The target was a bacterial protein, the "protein encoded in hypervariable junctions of pilus gene clusters".

Target sequence: MKPKTQQQMMSREPLEYYLSLAYSVTLDPDPEGGYVAQIRDLPGCFTQGETLEETMANIQEARELWIETAYEMGDAIPLPNNAIEYSGKFLLRMPKSLHRDLAQKAELEAVSLNQYISSVLSRSIS

Starting minibinder: MSIEEKVRFFKKIAEKAKNINIESVDEFIEFLKTLRPGLSDIEIARFGRFMKETEMTPLEIANAYRTIVRRLVRRAKRAQ

Co-folded model of the target and the binder:
């Protein structure tokens, strides 16, 4: 049998270039406690944890391993769809139901979705 | 078996995962159970619920398989 399905273009940058890229992380609370995180730009890159801090550390490890494995196999490594800066902006992806619930709460308080989420996060870290 | 032999073995398993036809979330969950105690029952349950909710594709499953095996190898080396 001919192994042909992965014959994508070899990555043209050094491994460290890809390891340095900033990918968006999607976090989902689990109904039984804890969290699951994924990187949608890296299909199949996900992890879990008990706390947000643990889950974020675990997803960074998963990202590194995903990229290293693809690099070694000669698979194309998708670039992130966005640039991440400490500008106060980042892409947060979430389940449609969570998005709907947050949007509804924001509407009840007469603020934007972004404003509502920011207030919740601010209270959480205070 | 030396740590380097274990790493080579798990890398071989990762290579075979590109060709392994795990076509469903249920099959993948059964694979995760074979990785105990490297993965806890709580971890496996979280992955299972998430994968079913998001309807993971065979490509995503194959990539997850390869990455999880390598994660366990990396953690085994750090436990030294």
């Amino acid at each position: 049998m001919k192994p042909k399905t992965q014959q994508q273009m070899m990555s043209r940058e050094p491994l460290e270039y890809y390891l340095s890229l900033a990918y968006s992380v999607t976090l989902d609370p689990d109904p039984e406690g804890g969290y699951v995180a994924q990187i949608r730009d890296l299909p199949g890159c996900f992890t879990q944890g008990e706390t947000l801090e643990e889950t974020m550390a675990n997803i960074q490890e998963a990202r590194e391993l995903w990229i290293e494995t693809a690099y070694e196999m000669g698979d194309a490594i998708p670039l992130p769809n966005n640039a991440i800066e400490y500008s106060g902006k980042f892409l947060l992806r979430m389940p449609k139901s969570l998005h709907r619930d947050l949007a509804q709460k924001a509407e009840l308080e007469a603020v934007s979705l972004n404003q509502y989420i920011s207030s919740v996060l601010s209270r959480s870290i205070s | 078996m030396s740590i380097e032999e274990k790493v080579r073995f798990f890398k071989k398993i990762a290579e075979k995962a590109k060709n392994i036809n795990i076509e469903s979330v249920d099959e993948f969950i059964e694979f995760l159970k074979t990785l105990r105690p490297g993965l806890s029952d709580i971890e496996i349950a979280r992955f299972g619920r998430f994968m079913k909710e998001t309807e993971m594709t065979p490509l995503e499953i194959a990539n997850a398989y390869r990455t999880i095996v390598r994660r366990l190898v990396r953690r085994a080396k750090r436990a030294q």

All structures and changes in binding here were computed, not measured.

The first design made the swaps R49M, A64P and R75Q in the starting binder, which served as the template, the best design so far. For binding to the target, they were predicted to be very harmful. Binder R49 and R75 had formed salt bridges with target D30 and E61, respectively, while A64 had rested against target G44 and F46. The variant could not be placed reliably. Lost charge pairs and a proline disrupting helix 4 were both plausible causes.

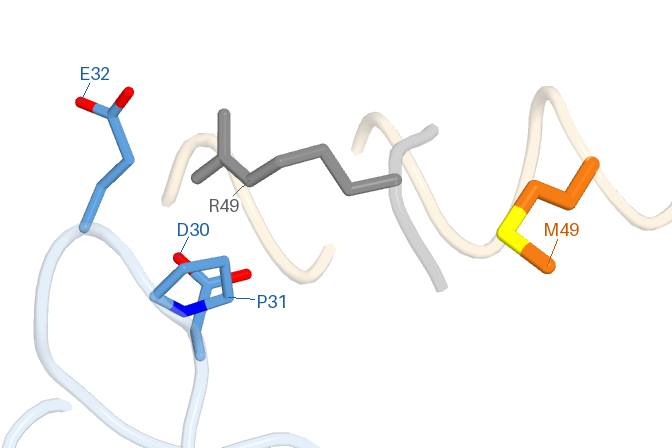
R49M, laid onto the template's pose near target D30, P31 and E32, with the old side chain gray, the new one orange and target residues blue. Here and below, any dashes link polar atoms that lie close in one sampled model; a bond that most other predictions lack is treated as absent in the text.

The N63D variant was set against the template, and its predicted binding was far inferior. On binder helix 4, N63 had hydrogen-bonded to the backbone of target P43 and leaned on target W66. With aspartate, no dependable pose emerged. Asparagine can donate a hydrogen bond to a backbone carbonyl and aspartate cannot, which probably explained why so similar a shape made such a difference.

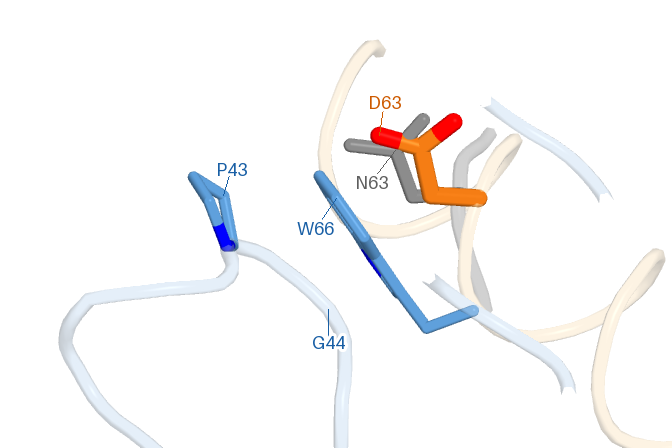
N63D beside target P43, G44 and W66.

The next design combined K18R, I42R and N63D, and the computed verdict was strongly destabilizing for binding. Binder R42 gained a salt bridge to target E50, but R18 lost the lysine's contact with target M73, and D63 only grazed target P43 and G44. Given its effect alone, N63D was the likeliest cause.

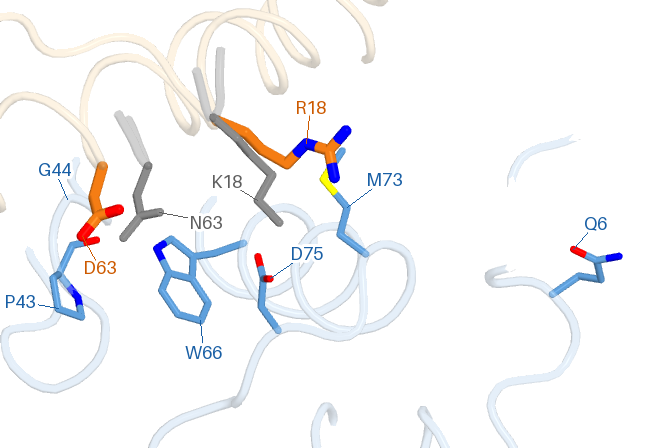
N63D and K18R, with target residues including P43, W66 and M73.

For predicted binding, R46K, E60M and R70K together were inconsequential, and the template stayed. Binder K46 kept the hydrogen bond to target Q48 and the salt bridge to E50, trading a backbone bond at target G33 for one at G49. Binder K70 still held target T69 and E72, and M60 still touched target P43. Lysine's likeness to arginine may have cushioned the loss of other contacts, including those to target E68 and D75.

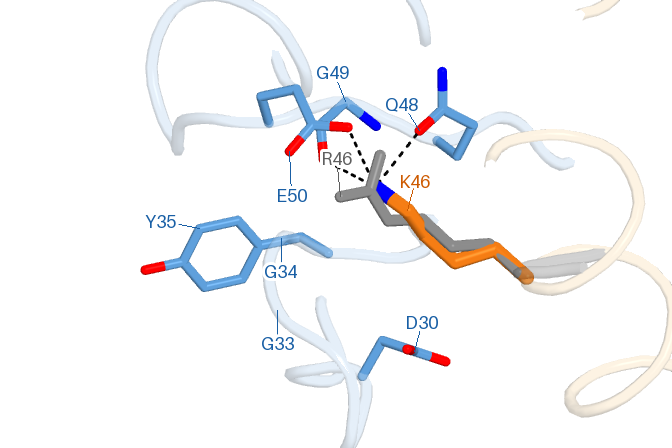
R46K among target D30, G33, Q48, G49 and E50.

Compared with the template, the design carrying R46F, F50V and A64L had far inferior modelled binding. Binder R46 had made polar contacts with target G33, Q48 and E50, and binder F50 had covered V36, Q38 and F46 on the target's strands. Phenylalanine cannot replace those polar bonds, and valine covers less surface, but without a trustworthy pose none of the swaps could be singled out.

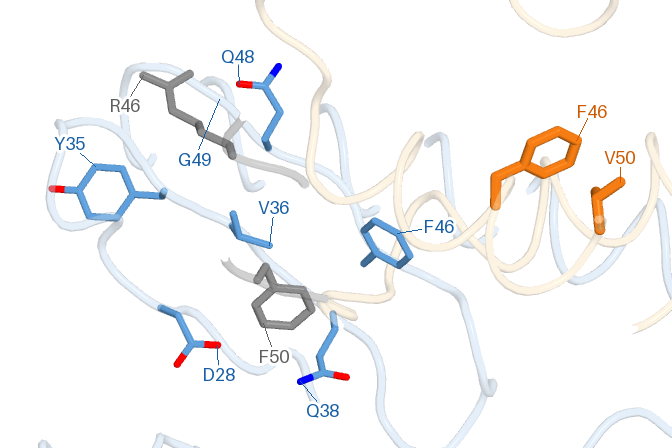
R46F and F50V, laid onto the template's pose near target V36, Q38, F46 and Q48.

For K11N, E43A and R46M, the predicted verdict was a large loss of binding. Binder K11 had made no lasting contact, whereas E43 and R46, both on helix 3, had hydrogen-bonded to target Q48. The variant had no reliable placement, perhaps because neither alanine nor methionine could maintain that polar network.

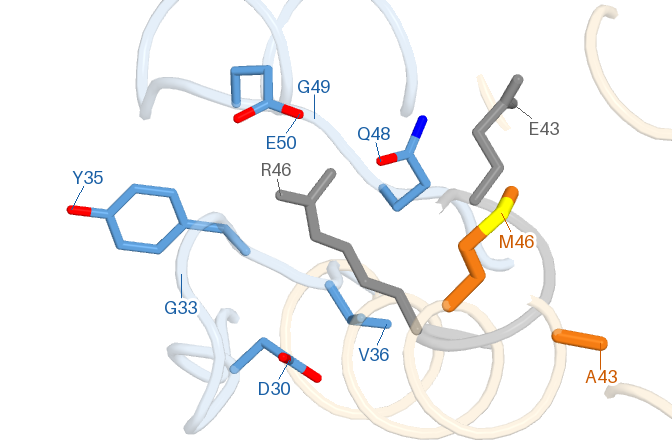
R46M and E43A, laid onto the template's pose near target D30, Q48 and E50.

The swaps E15P, E60F and A64L were predicted to harm binding. The binder shifted on the target: F60 touched target G44 but no longer P43, and L64 lost the alanine's contacts with target G44 and F46. Helix 3 contacts were rearranged too. Binder position 15 made no steady contact before or after, although proline could have disturbed helix 1.

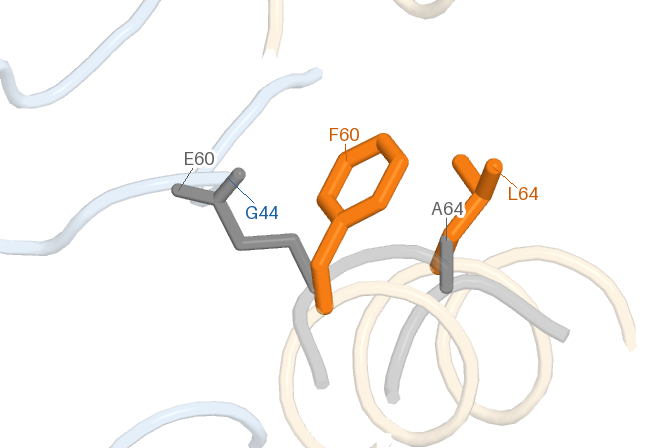
E60F and A64L near target G44, with the old binder laid onto the new pose.

Set against the template, the R70H design was inferior in predicted binding. Binder R70 had reached from helix 4 to a target helix, forming salt bridges with its E68 and E72. Histidine, shorter and mostly uncharged, kept the contacts with target L65 and T69 but lost those bridges, and binder K18 left target M73. The contacts alone did not settle whether these losses or the fit of the ring mattered more.

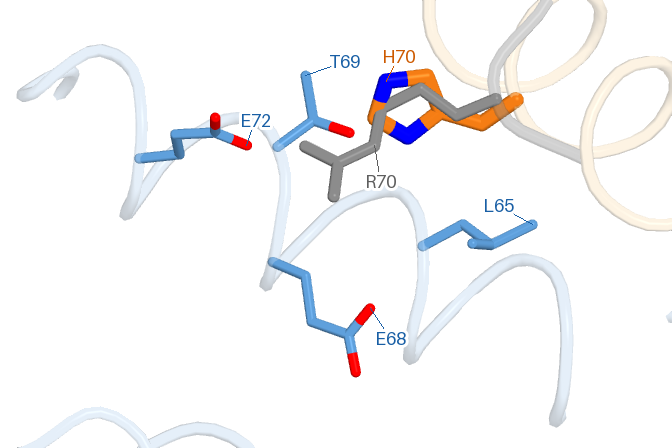
R70H facing target L65, E68, T69 and E72.

Another design carried R46Q, R66Y and T67L, and was computed to destabilize binding. Binder Q46 retained target D30 and G33 but let go of V36, Q48 and E50, while binder Y66 lost target M73 and the salt bridge to D75. Binder L67 spread onto target C45 and W66 as well as L65. That added packing apparently did not repay the losses.

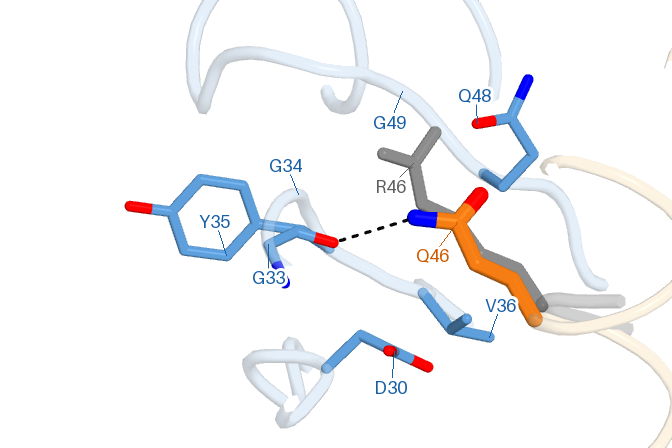
R46Q near target D30, G33, V36 and Q48.

For binding to the target, E15L, F28H and R46Q were predicted to be severely harmful. Binder E15 had lacked a steady contact and F28 had only brushed target F46, so R46Q was the most direct change to the interface. No credible pose was found, however, and a polar histidine in helix 2 might also have unsettled the binder's own packing.

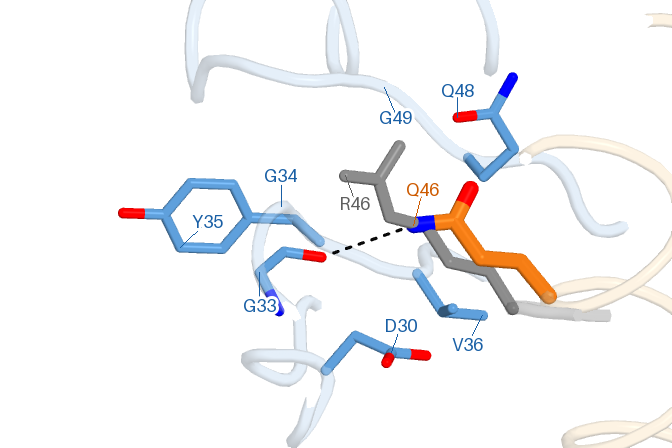
R46Q with target G33, Y35, V36 and Q48.

The R75K variant was weighed against the template, and its expected binding was indistinguishable, so the swap was not kept. On binder helix 4, R75 had formed a salt bridge with target E61, whereas the lysine found no lasting partner. That bridge seemed dispensable, possibly because binder R71 and R78 also paired with the same glutamate.

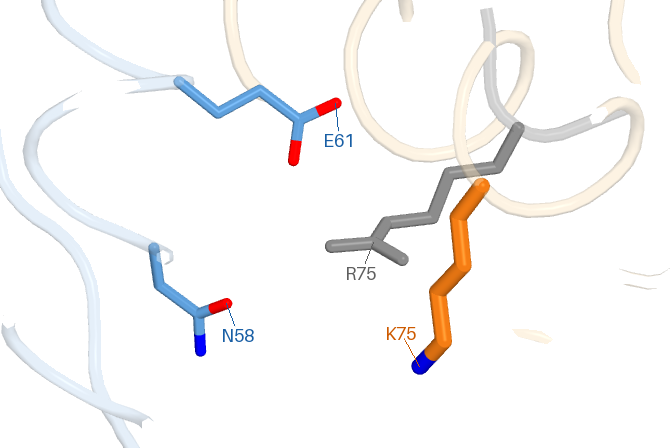
R75K near target N58 and E61.

For the design with R46W, E53L and R70Q, the computed verdict was sharply destabilizing for binding. Binder E53 had no regular partner, but both arginines had paired with target glutamates. The complex could not be modelled with confidence. Putting a bulky, uncharged ring at binder position 46, in the polar site by target Q48 and E50, was a reasonable suspect, though it was not tested alone.

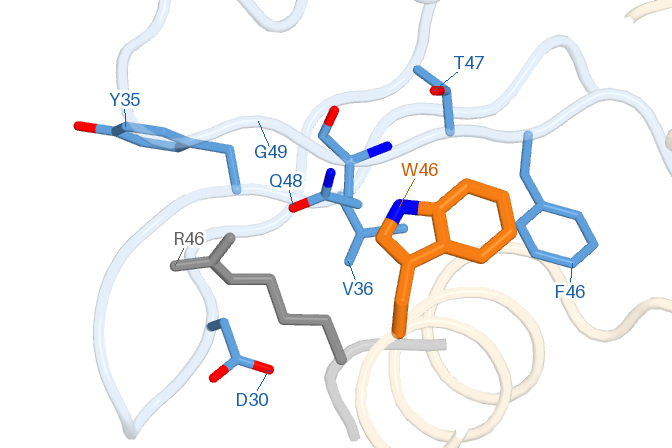
R46W, laid onto the template's pose near target D30, V36, F46 and Q48.

Together, R46Y, N63F and R70L were very harmful to predicted binding. All three original binder residues had hydrogen-bonded to the target, R46 with G33 and Q48, N63 with P43, and R70 with T69. The variant's position was too uncertain to read new contacts from it. Like aspartate, phenylalanine at binder position 63 had no side-chain donor to offer the target backbone, which may have been part of the cost.

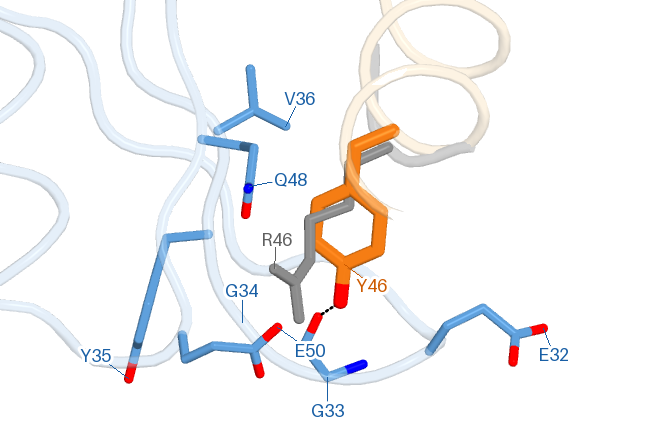
R46Y near target G33, V36, Q48 and E50.

The design combining F47Y, M51A and R71A was set against the template, and its predicted binding was far superior. It became the new template, carrying all three swaps forward. On binder helix 3, Y47 lay against target F46, T47 and Q48 just as the phenylalanine had, while A51 gave up the methionine's contact with target F46. On helix 4, A71 lost the arginine's hydrogen bond to target T47 and salt bridge to E61, and only skimmed target E61 and L65.

The gains appeared elsewhere: binder F28 now rested on target F46, and binder R74 on target E61. Trimming two long side chains may have let their neighbours settle closer, and alanine also favors a helix. The contacts did not fully explain so large a change, and no single swap could be given the credit.

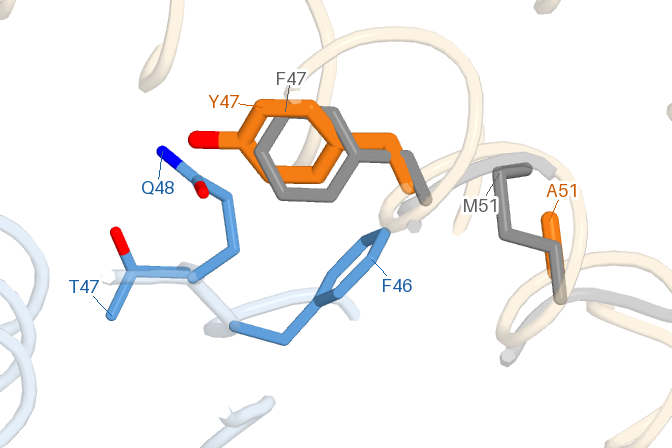
F47Y and M51A beside target F46, T47 and Q48.

The swaps E43R, R46V and R66M, made in this new template, were computed to be strongly destabilizing for binding. Binder E43 and R46 had still shared target Q48 as a hydrogen-bond partner, and binder R66 had lain along target T69 and M73. No convincing pose was obtained. Valine was probably too short and nonpolar to stand in for R46, although the charge reversal at position 43 could also have mattered.

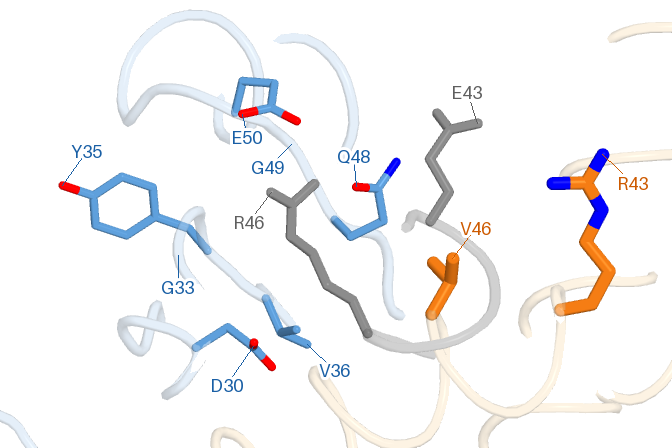
R46V and E43R, laid onto the template's pose near target D30, G33, Q48 and E50.

For modelled binding to the target, A64I was inconsequential, and the template kept its alanine. Binder I64 held on to target F46 but not G44. Meanwhile binder F28 came away from target F46, and binder R74 gained a salt bridge to target E61, so gains and losses may have cancelled. In this template, at least, position 64 could take a larger side chain, which cautioned against blaming size alone for the earlier designs containing A64L.

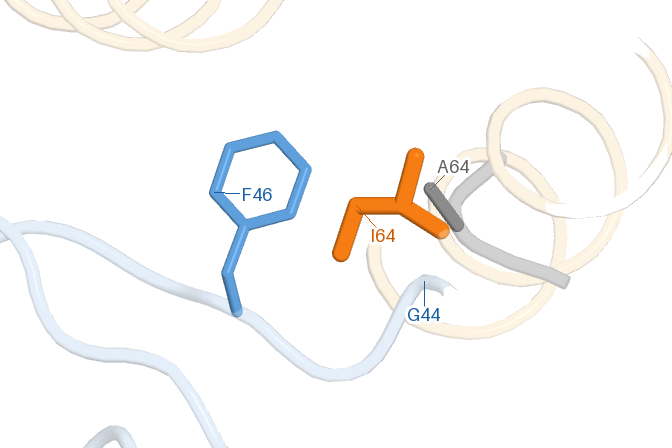
A64I next to target G44 and F46.

When the E60W variant was compared with the template, its predicted binding was inferior. Binder E60, on helix 4, had sat against the target loop at P43 and G44. Tryptophan kept both contacts and also reached target F46, but binder M56 lost its own contact with that residue. The large ring may have displaced a neighbour that fitted better, so that touching more of the target brought no benefit.

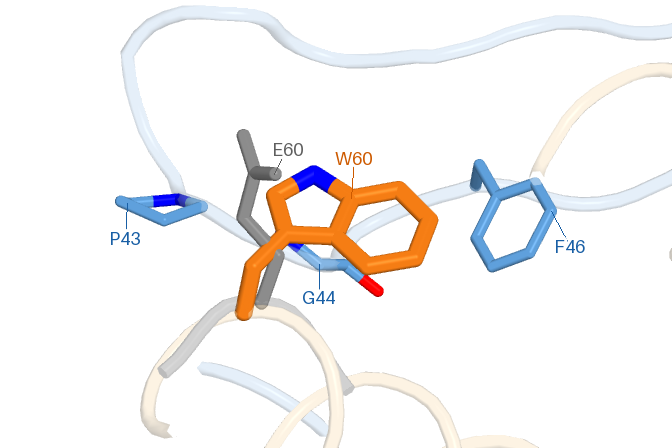
E60W with target P43, G44 and F46.

For R70A, the predicted verdict was stabilizing for binding, and the swap joined the template. Binder A70 kept the contact with target L65 but gave up the salt bridges to target E68 and E72 and the hydrogen bond to T69. One helical turn away, binder R74 gained a salt bridge to target E61. Exposed salt bridges often yield little once a flexible side chain has been fixed in place and stripped of water, and a small, helix-favoring residue may have let R74 sit better. Histidine had lost the same bridges and fared worse, but in the earlier template, so either the side chain or its surroundings could have made the difference.

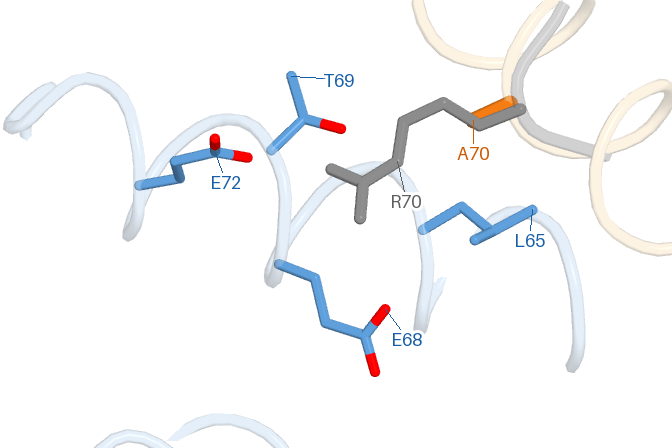
R70A facing target L65, E68, T69 and E72.

The best design overall carried F47Y, M51A, R70A and R71A, and its predicted binding was far better than that of the start, with a confidently modelled interface.

Final minibinder: MSIEEKVRFFKKIAEKAKNINIESVDEFIEFLKTLRPGLSDIEIARYGRFAKETEMTPLEIANAYRTIVAALVRRAKRAQ

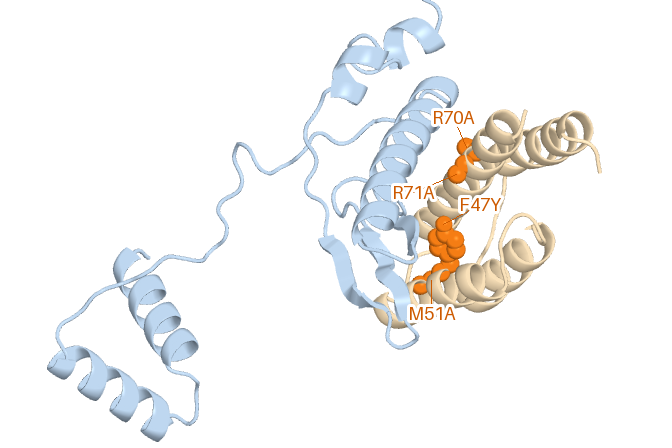
The whole final complex, with the target pale blue, the binder pale orange and the side chains that differ from the start as orange spheres.

Taken together, the predictions favored a binder that laid helix 3 across the target's strands and helix 4 along its acidic helix. At the centre, target F46 was surrounded by binder F28, Y47, F50, M56 and A64, suggesting aromatic side chains at 47 and 50 with nonpolar ones around them. Beside this patch, binder position 46 appeared to need a long, positive side chain to reach target Q48 and E50, supported by binder E43. Lysine was tolerated there, while every design with another replacement ranked lower, though always in company with other swaps. The clearest single preference was for asparagine at binder position 63, bonding to the backbone of target P43.

Along helix 4, the predictions favored alanine at binder position 70 and, as a set with Y47, alanines at 51 and 71. This left binder R74 and R78 to pair with the target's glutamates, while the bridge from R75 was dispensable. The predictions argued against aspartate at binder position 63, tryptophan at 60 and histidine at 70, and, less directly, against uncharged residues at 46 and prolines within the helices. They gave no support to keeping every salt bridge for its own sake, since both designs that improved predicted binding had removed an arginine that made at least one.